Student: The target is a ribose ABC transporter from Geminicoccaceae, or possibly one domain of it: MLIGLDPLLSGDLLRHLRLMGHGDALCIADSNFPGRSTAERAGGAFVEVAADAEAVGRAILSVLPLDSFVAYPVVRMEPIGRPDEMTAAHAAFARMVEDVAGPGWAMGGLERYAFYEAALRCRLVVATLARGAYANFILTKGVVGPDGAVVRAVP

The starting design is a 66-residue minibinder: NDAPPRAAAASFQVLSRLYIAQGRDDDFIDIIRRTRRDQAAVDARNGPLYDRLLAEFRRLVAEARS

Folding the sequences together gives this model.
């Protein structure tokens, strides 16, 4: 265990997060998502974390900068036929993003099959124990500037 | 509507300066192209947004090299 790191941040998870470059994406996958096969087809890494999607997202965002260049740096999988619906898992994840990364990080949606296509371009798939339907998310990595702060829009 | 085009535009200026200063303008062009593809899939209105940002970045690179 290291000082100041969420216990869910294993050495393997930290390694893959550090290797992502600006604009690379990762997928946080629920327990039903085909995470291993998706990662293999994407040519990316696959990591399992034994926690709910919100807890995993909180751990990741404690060290991973979100991309302020991206209009939707957080993307959820939309419920089939209900693109505007926010499930309980979606709402909890969005609140966590605001709690950890601050306000202003918009969450978008992708239709189920469009989400699968986007996941094939992720550098990392993180499988979680989330049981809620559609508890799948894609995060885009931003930039830490020379001052050590996350590069954000200027107020 | 959910798109924050002004926020993306502001971040664009900071990022453009960083990539140009580091001599990594080709890397940022690739990032803009990937972002366009992915963000247009989320909301098609993002396509034209990132098209304009790419054109502006190419102009800034040309100015920096002249």
């Amino acid at each position: 265990m290291l000082i100041g790191l969420d216990p869910l941040l294993s050495g393997d998870l930290l390694r893959h997060l550090r290797l992502m470059g600006h604009g690379d994406a990762l997928c946080i996958a629920d327990s039903n998502f085909p995470g291993r096969s998706t990662a293999e087809r994407a040519g990316g890494a696959f990591v399992e974390v034994a926690a709910d999607a919100e807890a995993v997202g909180r751990a990741i965002l404690s060290v991973l900068p979100l991309d302020s260049f991206v209009a939707y740096p957080v993307v959820r999988m939309e419920p089939i036929g209900r693109p505007d619906e926010m499930t309980a898992a979606h709402a909890a994840f969005a609140r966590m993003v605001e709690d950890v990364a601050g306000p202003g990080w918009a969450m978008g949606g992708l239709e189920r099959y469009a989400f699968y296509e986007a996941a094939l371009r992720c550098r990392l798939v993180v499988a979680t124990l989330a049981r809620g339907a559609y508890a799948n998310f894609i995060l885009t990595k931003g930039v830490v500037g020379p001052d050590g702060a996350v590069v954000r829009a200027v107020p | 509507n959910d798109a924050p085009p002004r926020a993306a535009a502001a971040s664009f200026q900071v990022l453009s300066r960083l990539y140009i200063a580091q001599g990594r303008d080709d890397d940022f062009i690739d990032i803009i192209r990937r972002t366009r593809r992915d963000q247009a899939a989320v909301d098609a209105r993002n396509g034209p947004l990132y098209d304009r940002l790419l054109a502006e970045f190419r102009r800034l690179v040309a100015e920096a090299r002249s």

Where do they meet?

Tutor: The binder's three helices cover a site made mostly of loops. Several binder side chains surround target Phe69, while others reach target His22, Tyr72 and Val151. Target Asp24 and Arg121 form salt bridges with the binder. All structures and outcomes here are computed, with nothing measured experimentally.

Student: Each step mutates the reference, the best binder so far. Can isoleucine 31 to tyrosine be regarded as beneficial?

Tutor: No, it is predicted to be detrimental. Ile31, in helix 2, rests against target His22. Tyrosine adds hydrogen bonds to target His22 and Asp67 and touches Gly23 and Phe69. However, binder Phe28 loses target Phe69, and binder Arg34 loses its salt bridge to target Asp24, which may outweigh the gains.

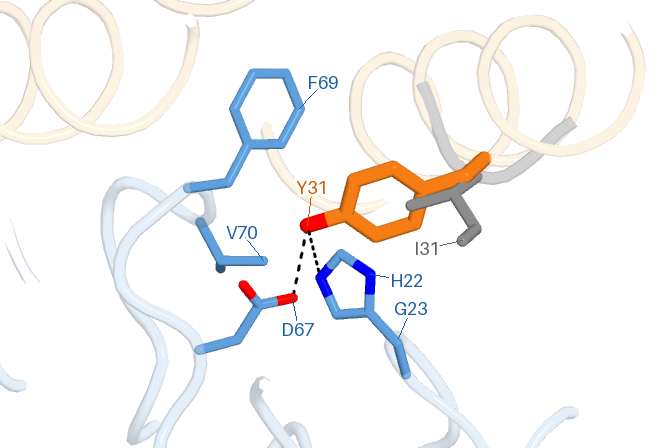
Isoleucine 31 to tyrosine near target His22, Asp67 and Phe69, with the old side chain gray, the new one orange and target residues blue. Dashes in these pictures mark polar contacts in a single prediction; the text goes by what most predictions agree on, which may be fewer bonds.

Student: Does arginine 37 to aspartate strengthen or weaken the complex?

Tutor: It weakens the modelled complex. Arg37, in helix 2, lies against target Arg121, so reversing its charge looks attractive. But aspartate finds no lasting partner, perhaps because it is too short, and arginine's packing is lost.

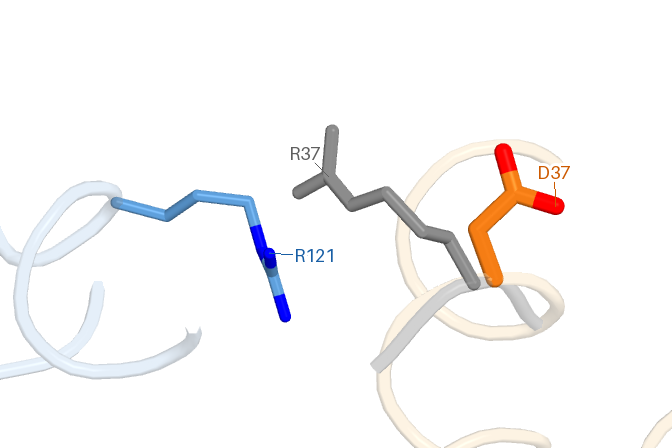
Arginine 37 to aspartate, with target Arg121.

Student: Does aspartate 38 to tyrosine reduce affinity?

Tutor: Yes, predicted affinity decreases. Asp38, also in helix 2, forms a salt bridge with target Arg121. Tyrosine lies against that arginine but offers no negative charge, which probably explains the loss.

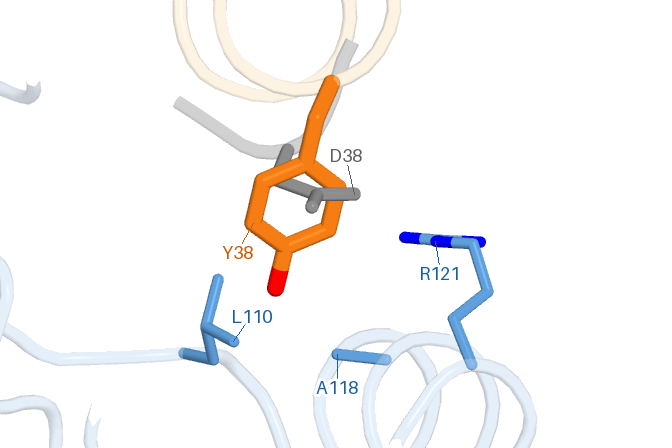
Aspartate 38 to tyrosine, with target Leu110, Ala118 and Arg121.

Student: Is aspartate 38 to glutamine beneficial?

Tutor: No, it is computed to be detrimental. Glutamine only grazes target Gly23 and Arg121, suggesting that polarity alone cannot replace the salt bridge.

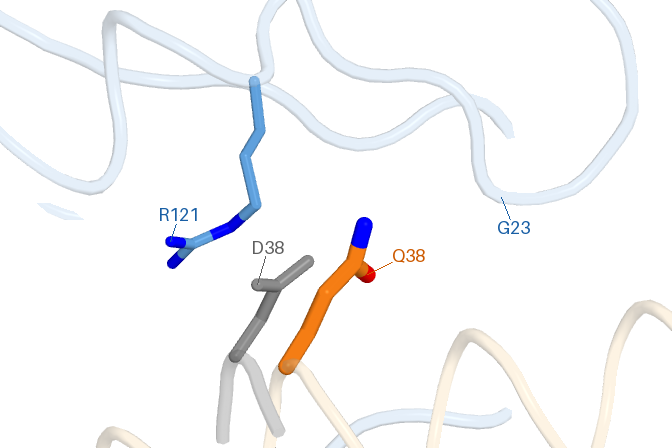
Aspartate 38 to glutamine, with target Gly23 and Arg121.

Student: Does tyrosine 19 to phenylalanine strengthen or weaken the complex?

Tutor: It is predicted to weaken it greatly. Tyr19, in helix 1, touches target His22 and hydrogen-bonds to it. Phenylalanine lacks the hydroxyl, a plausible cause, but this variant cannot be placed reliably, so its contacts are unknown.

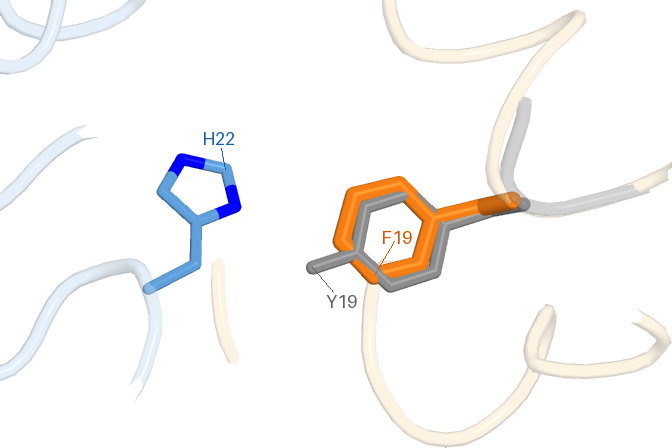
Tyrosine 19 to phenylalanine, with target His22.

Student: Does phenylalanine 28 to isoleucine reduce affinity?

Tutor: Yes, expected affinity falls sharply. Phe28, in helix 2, meets the rings of target His22 and Phe69. A smaller, branched side chain may fill that space poorly, though the new arrangement is too uncertain to tell.

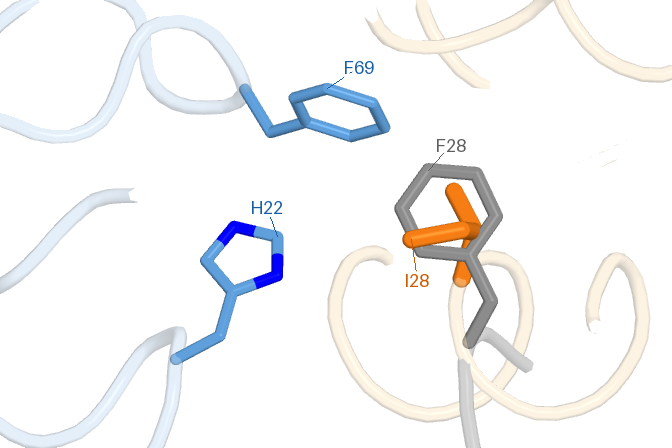
Phenylalanine 28 to isoleucine, with target His22 and Phe69.

Student: Does leucine 15 to histidine benefit engagement of the target?

Tutor: Yes, it is predicted to, and His15 joins the reference. Leu15, in helix 1, touches target His22, Phe69, Val143 and Val151. Histidine keeps Phe69 and Val151 and adds target Ser68. Its polar ring may better suit this partly polar patch.

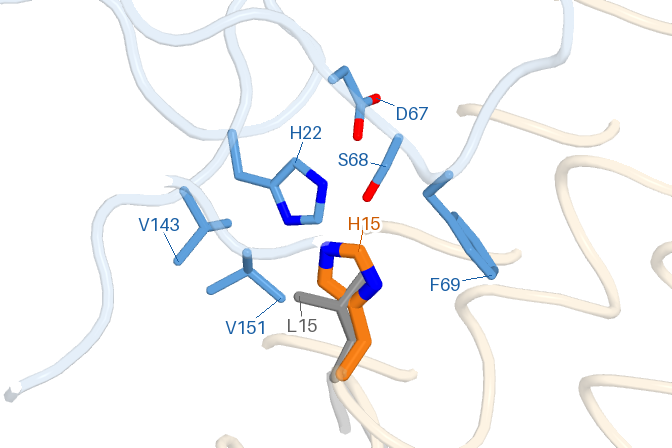
Leucine 15 to histidine, with target His22, Ser68, Phe69, Val143 and Val151.

Student: Does threonine 35 to leucine strengthen or weaken the complex?

Tutor: It weakens the predicted complex. Both residues reach from helix 2 to target Phe69 and Val70, so the contacts leave this unexplained. Leucine may simply be too bulky.

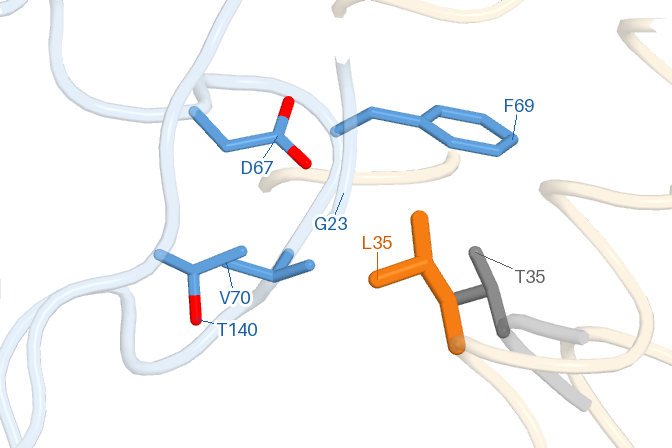
Threonine 35 to leucine, with target Phe69 and Val70.

Student: Does tyrosine 50 to leucine lower affinity?

Tutor: Yes, computed affinity drops steeply. Tyr50, in helix 3, sits against target Phe69 and hydrogen-bonds to its backbone. Leucine preserves the packing, but its side chain cannot make that bond.

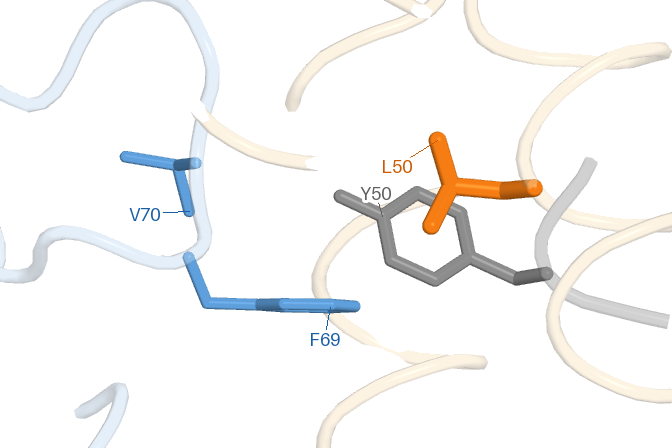
Tyrosine 50 to leucine, with target Phe69 and Val70.

Student: Can tyrosine 50 to phenylalanine be considered beneficial?

Tutor: No, it is predicted to be highly detrimental. The ring still meets target Phe69, but the backbone bond disappears again. Together, these two steps point to the hydroxyl as the important feature.

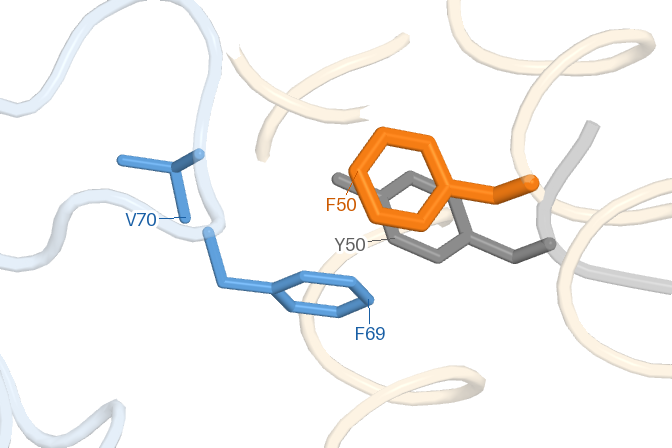
Tyrosine 50 to phenylalanine, with target Phe69 and Val70.

Student: Does serine 16 to alanine make the complex stronger or weaker?

Tutor: Stronger, by prediction, so the reference now carries Ala16 with His15. Neither serine nor alanine steadily touches the target, so contacts give no explanation. Alanine favors helices and might stabilize helix 1.

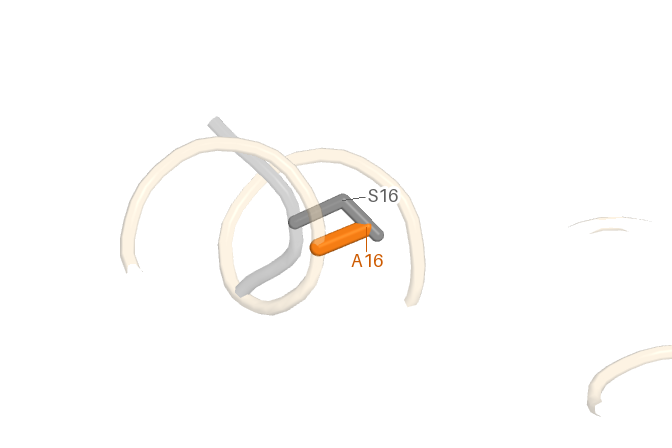
Serine 16 to alanine, with no target residue close enough to draw.

Student: On this reference, does isoleucine 31 to tyrosine reduce affinity?

Tutor: Yes, predicted affinity falls greatly. Where isoleucine touches only target His22, tyrosine again bonds to target His22 and Asp67 and packs more widely. Again binder Arg34 loses target Asp24, suggesting that the larger ring disrupts a useful salt bridge.

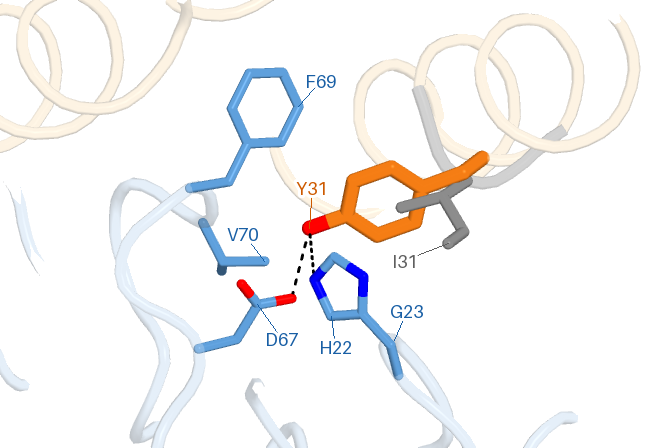
Isoleucine 31 to tyrosine, with target His22, Gly23, Asp67 and Phe69.

Student: And is threonine 35 to leucine beneficial here?

Tutor: No, the modelled effect is strongly detrimental. Target Phe69 and Val70 remain its partners, but binder Ala8 loses target Ala71. Binder Ser11 also loses its bond to target Ala153 and switches from the side chain of target Ser68 to its backbone. The extra bulk may disturb how helix 1 sits.

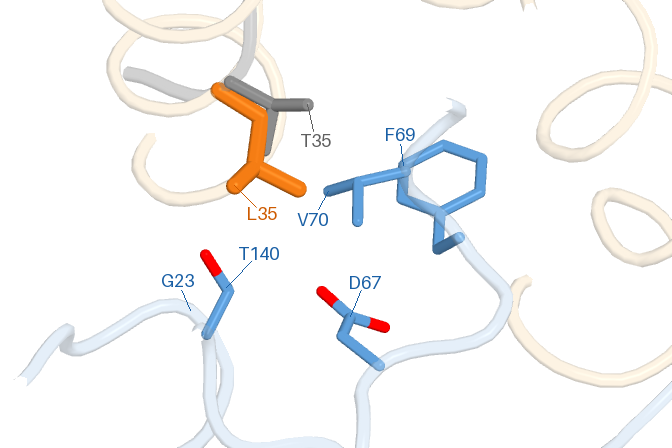
Threonine 35 to leucine, with target Asp67, Phe69 and Val70.

Student: Does leucine 49 to phenylalanine strengthen or weaken the complex?

Tutor: It weakens the computed complex severely. Neither residue at this helix 3 position has a stable target contact, yet the binder shifts. Its Pro4 leaves target Tyr72 and Ala106, and its Ala8 leaves target Ala71. The ring may upset packing within the binder.

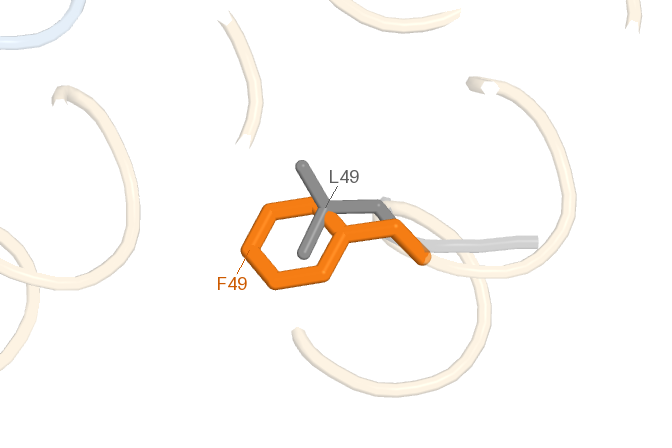
Leucine 49 to phenylalanine, with the old binder laid onto the new pose and no target residue close enough to draw.

Student: Does phenylalanine 28 to asparagine reduce affinity?

Tutor: Yes, a large decrease is predicted. Phe28 touches target Phe69 in this reference, whereas the small, polar asparagine holds no target contact. Alongside the isoleucine result, this suggests a need for a large aromatic side chain.

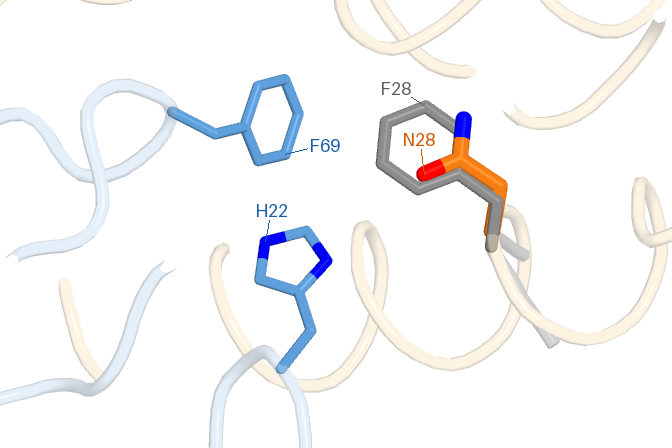
Phenylalanine 28 to asparagine, with target His22 and Phe69.

Student: Can aspartate 38 to asparagine be regarded as beneficial?

Tutor: No, it is expected to be very detrimental. The salt bridge to target Arg121 becomes a hydrogen bond, and some helix 1 contacts are lost. Asparagine is nearly aspartate's size, so charge is probably what matters.

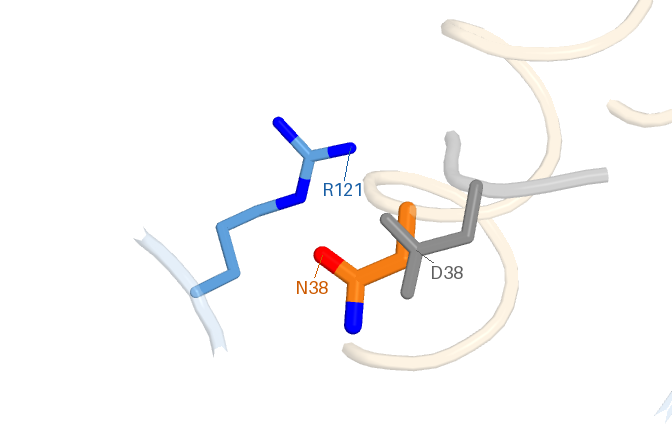
Aspartate 38 to asparagine, with target Arg121.

Student: Does histidine 15 to leucine strengthen or weaken the complex?

Tutor: It greatly weakens the predicted complex. Both residues touch target His22, Phe69 and Val151 here, but leucine trades target Ser68 for Val143, and binder Pro4 loses target Ala71, Tyr72 and Ala106. Histidine may help position helix 1, and Ala16 apparently cannot compensate for its absence.

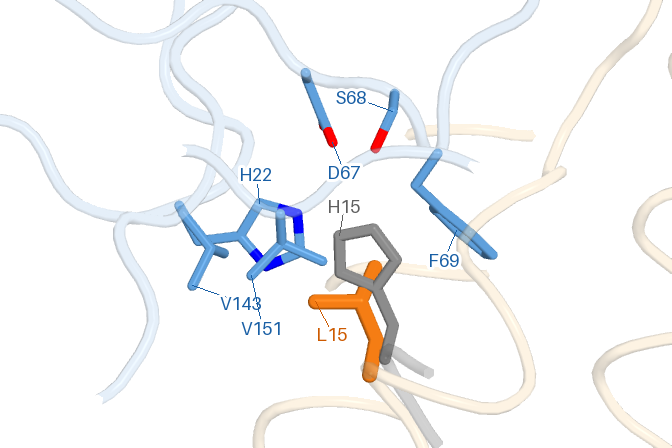
Histidine 15 to leucine, with target His22, Ser68, Phe69, Val143 and Val151.

Student: Does proline 4 to alanine reduce affinity?

Tutor: No, predicted affinity seems steady, and the reference keeps proline. Pro4, early in helix 1, touches target Ala71, Tyr72 and Ala106, while alanine retains only Tyr72. The other two contacts therefore seem dispensable.

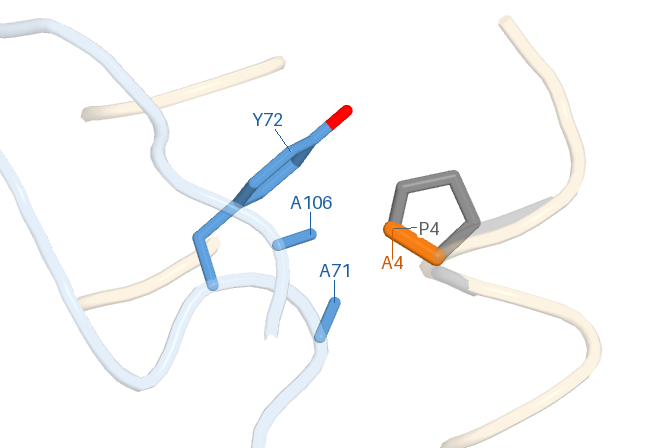
Proline 4 to alanine, with target Ala71, Tyr72 and Ala106.

Student: Is asparagine 46 to leucine beneficial for engagement?

Tutor: Yes, it is predicted to be, and Leu46 enters the reference. Asn46, in helix 3, only brushes target Ala71 and Tyr72. Leucine settles against both, and binder Gln39 gains a hydrogen bond to the backbone of target Ala71. A nonpolar side chain probably better matches that methyl group and aromatic ring.

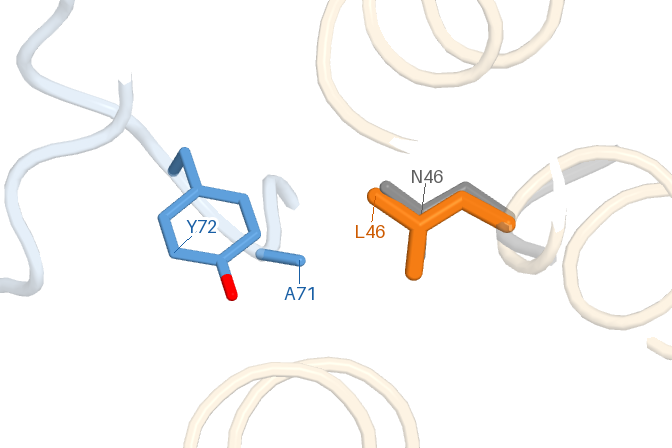
Asparagine 46 to leucine, with target Ala71 and Tyr72.

Student: Which design is best overall?

Tutor: The one combining His15, Ala16 and Leu46. It is predicted to bind far better than the start, with a confidently modelled interface: NDAPPRAAAASFQVHARLYIAQGRDDDFIDIIRRTRRDQAAVDARLGPLYDRLLAEFRRLVAEARS

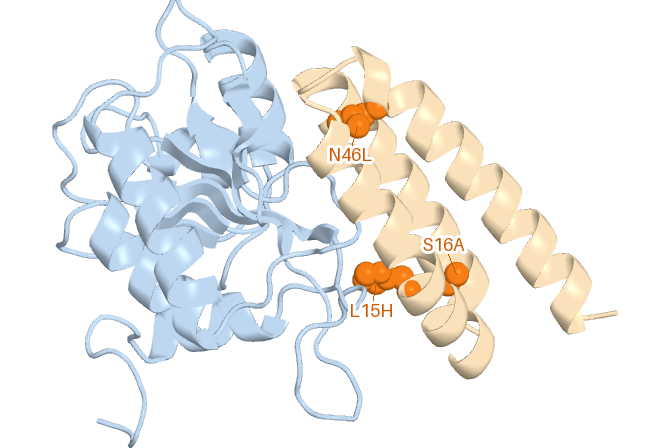
The final complex, with the target pale blue, the binder pale orange and side chains that differ from the start as orange spheres.

Student: What does this target want from a binder?

Tutor: The predictions favor enclosing target Phe69, with an aromatic ring at binder position 28, a compact threonine at 35 and a tyrosine at 50 whose hydroxyl reaches the target backbone. Beside target His22, they favor binder Tyr19 and Ile31. They also favor a negative charge at binder position 38 facing target Arg121 and, less directly, keeping binder Arg34 paired with target Asp24.

The predicted gains come from histidine at binder position 15 beside target Ser68, helix-friendly alanine at 16 and nonpolar leucine at 46 against target Ala71 and Tyr72. The predictions argue against removing either tyrosine hydroxyl, neutralizing binder Asp38, replacing binder Arg37 with aspartate or adding bulk at binder positions 31, 35 and 49, even where new contacts appear.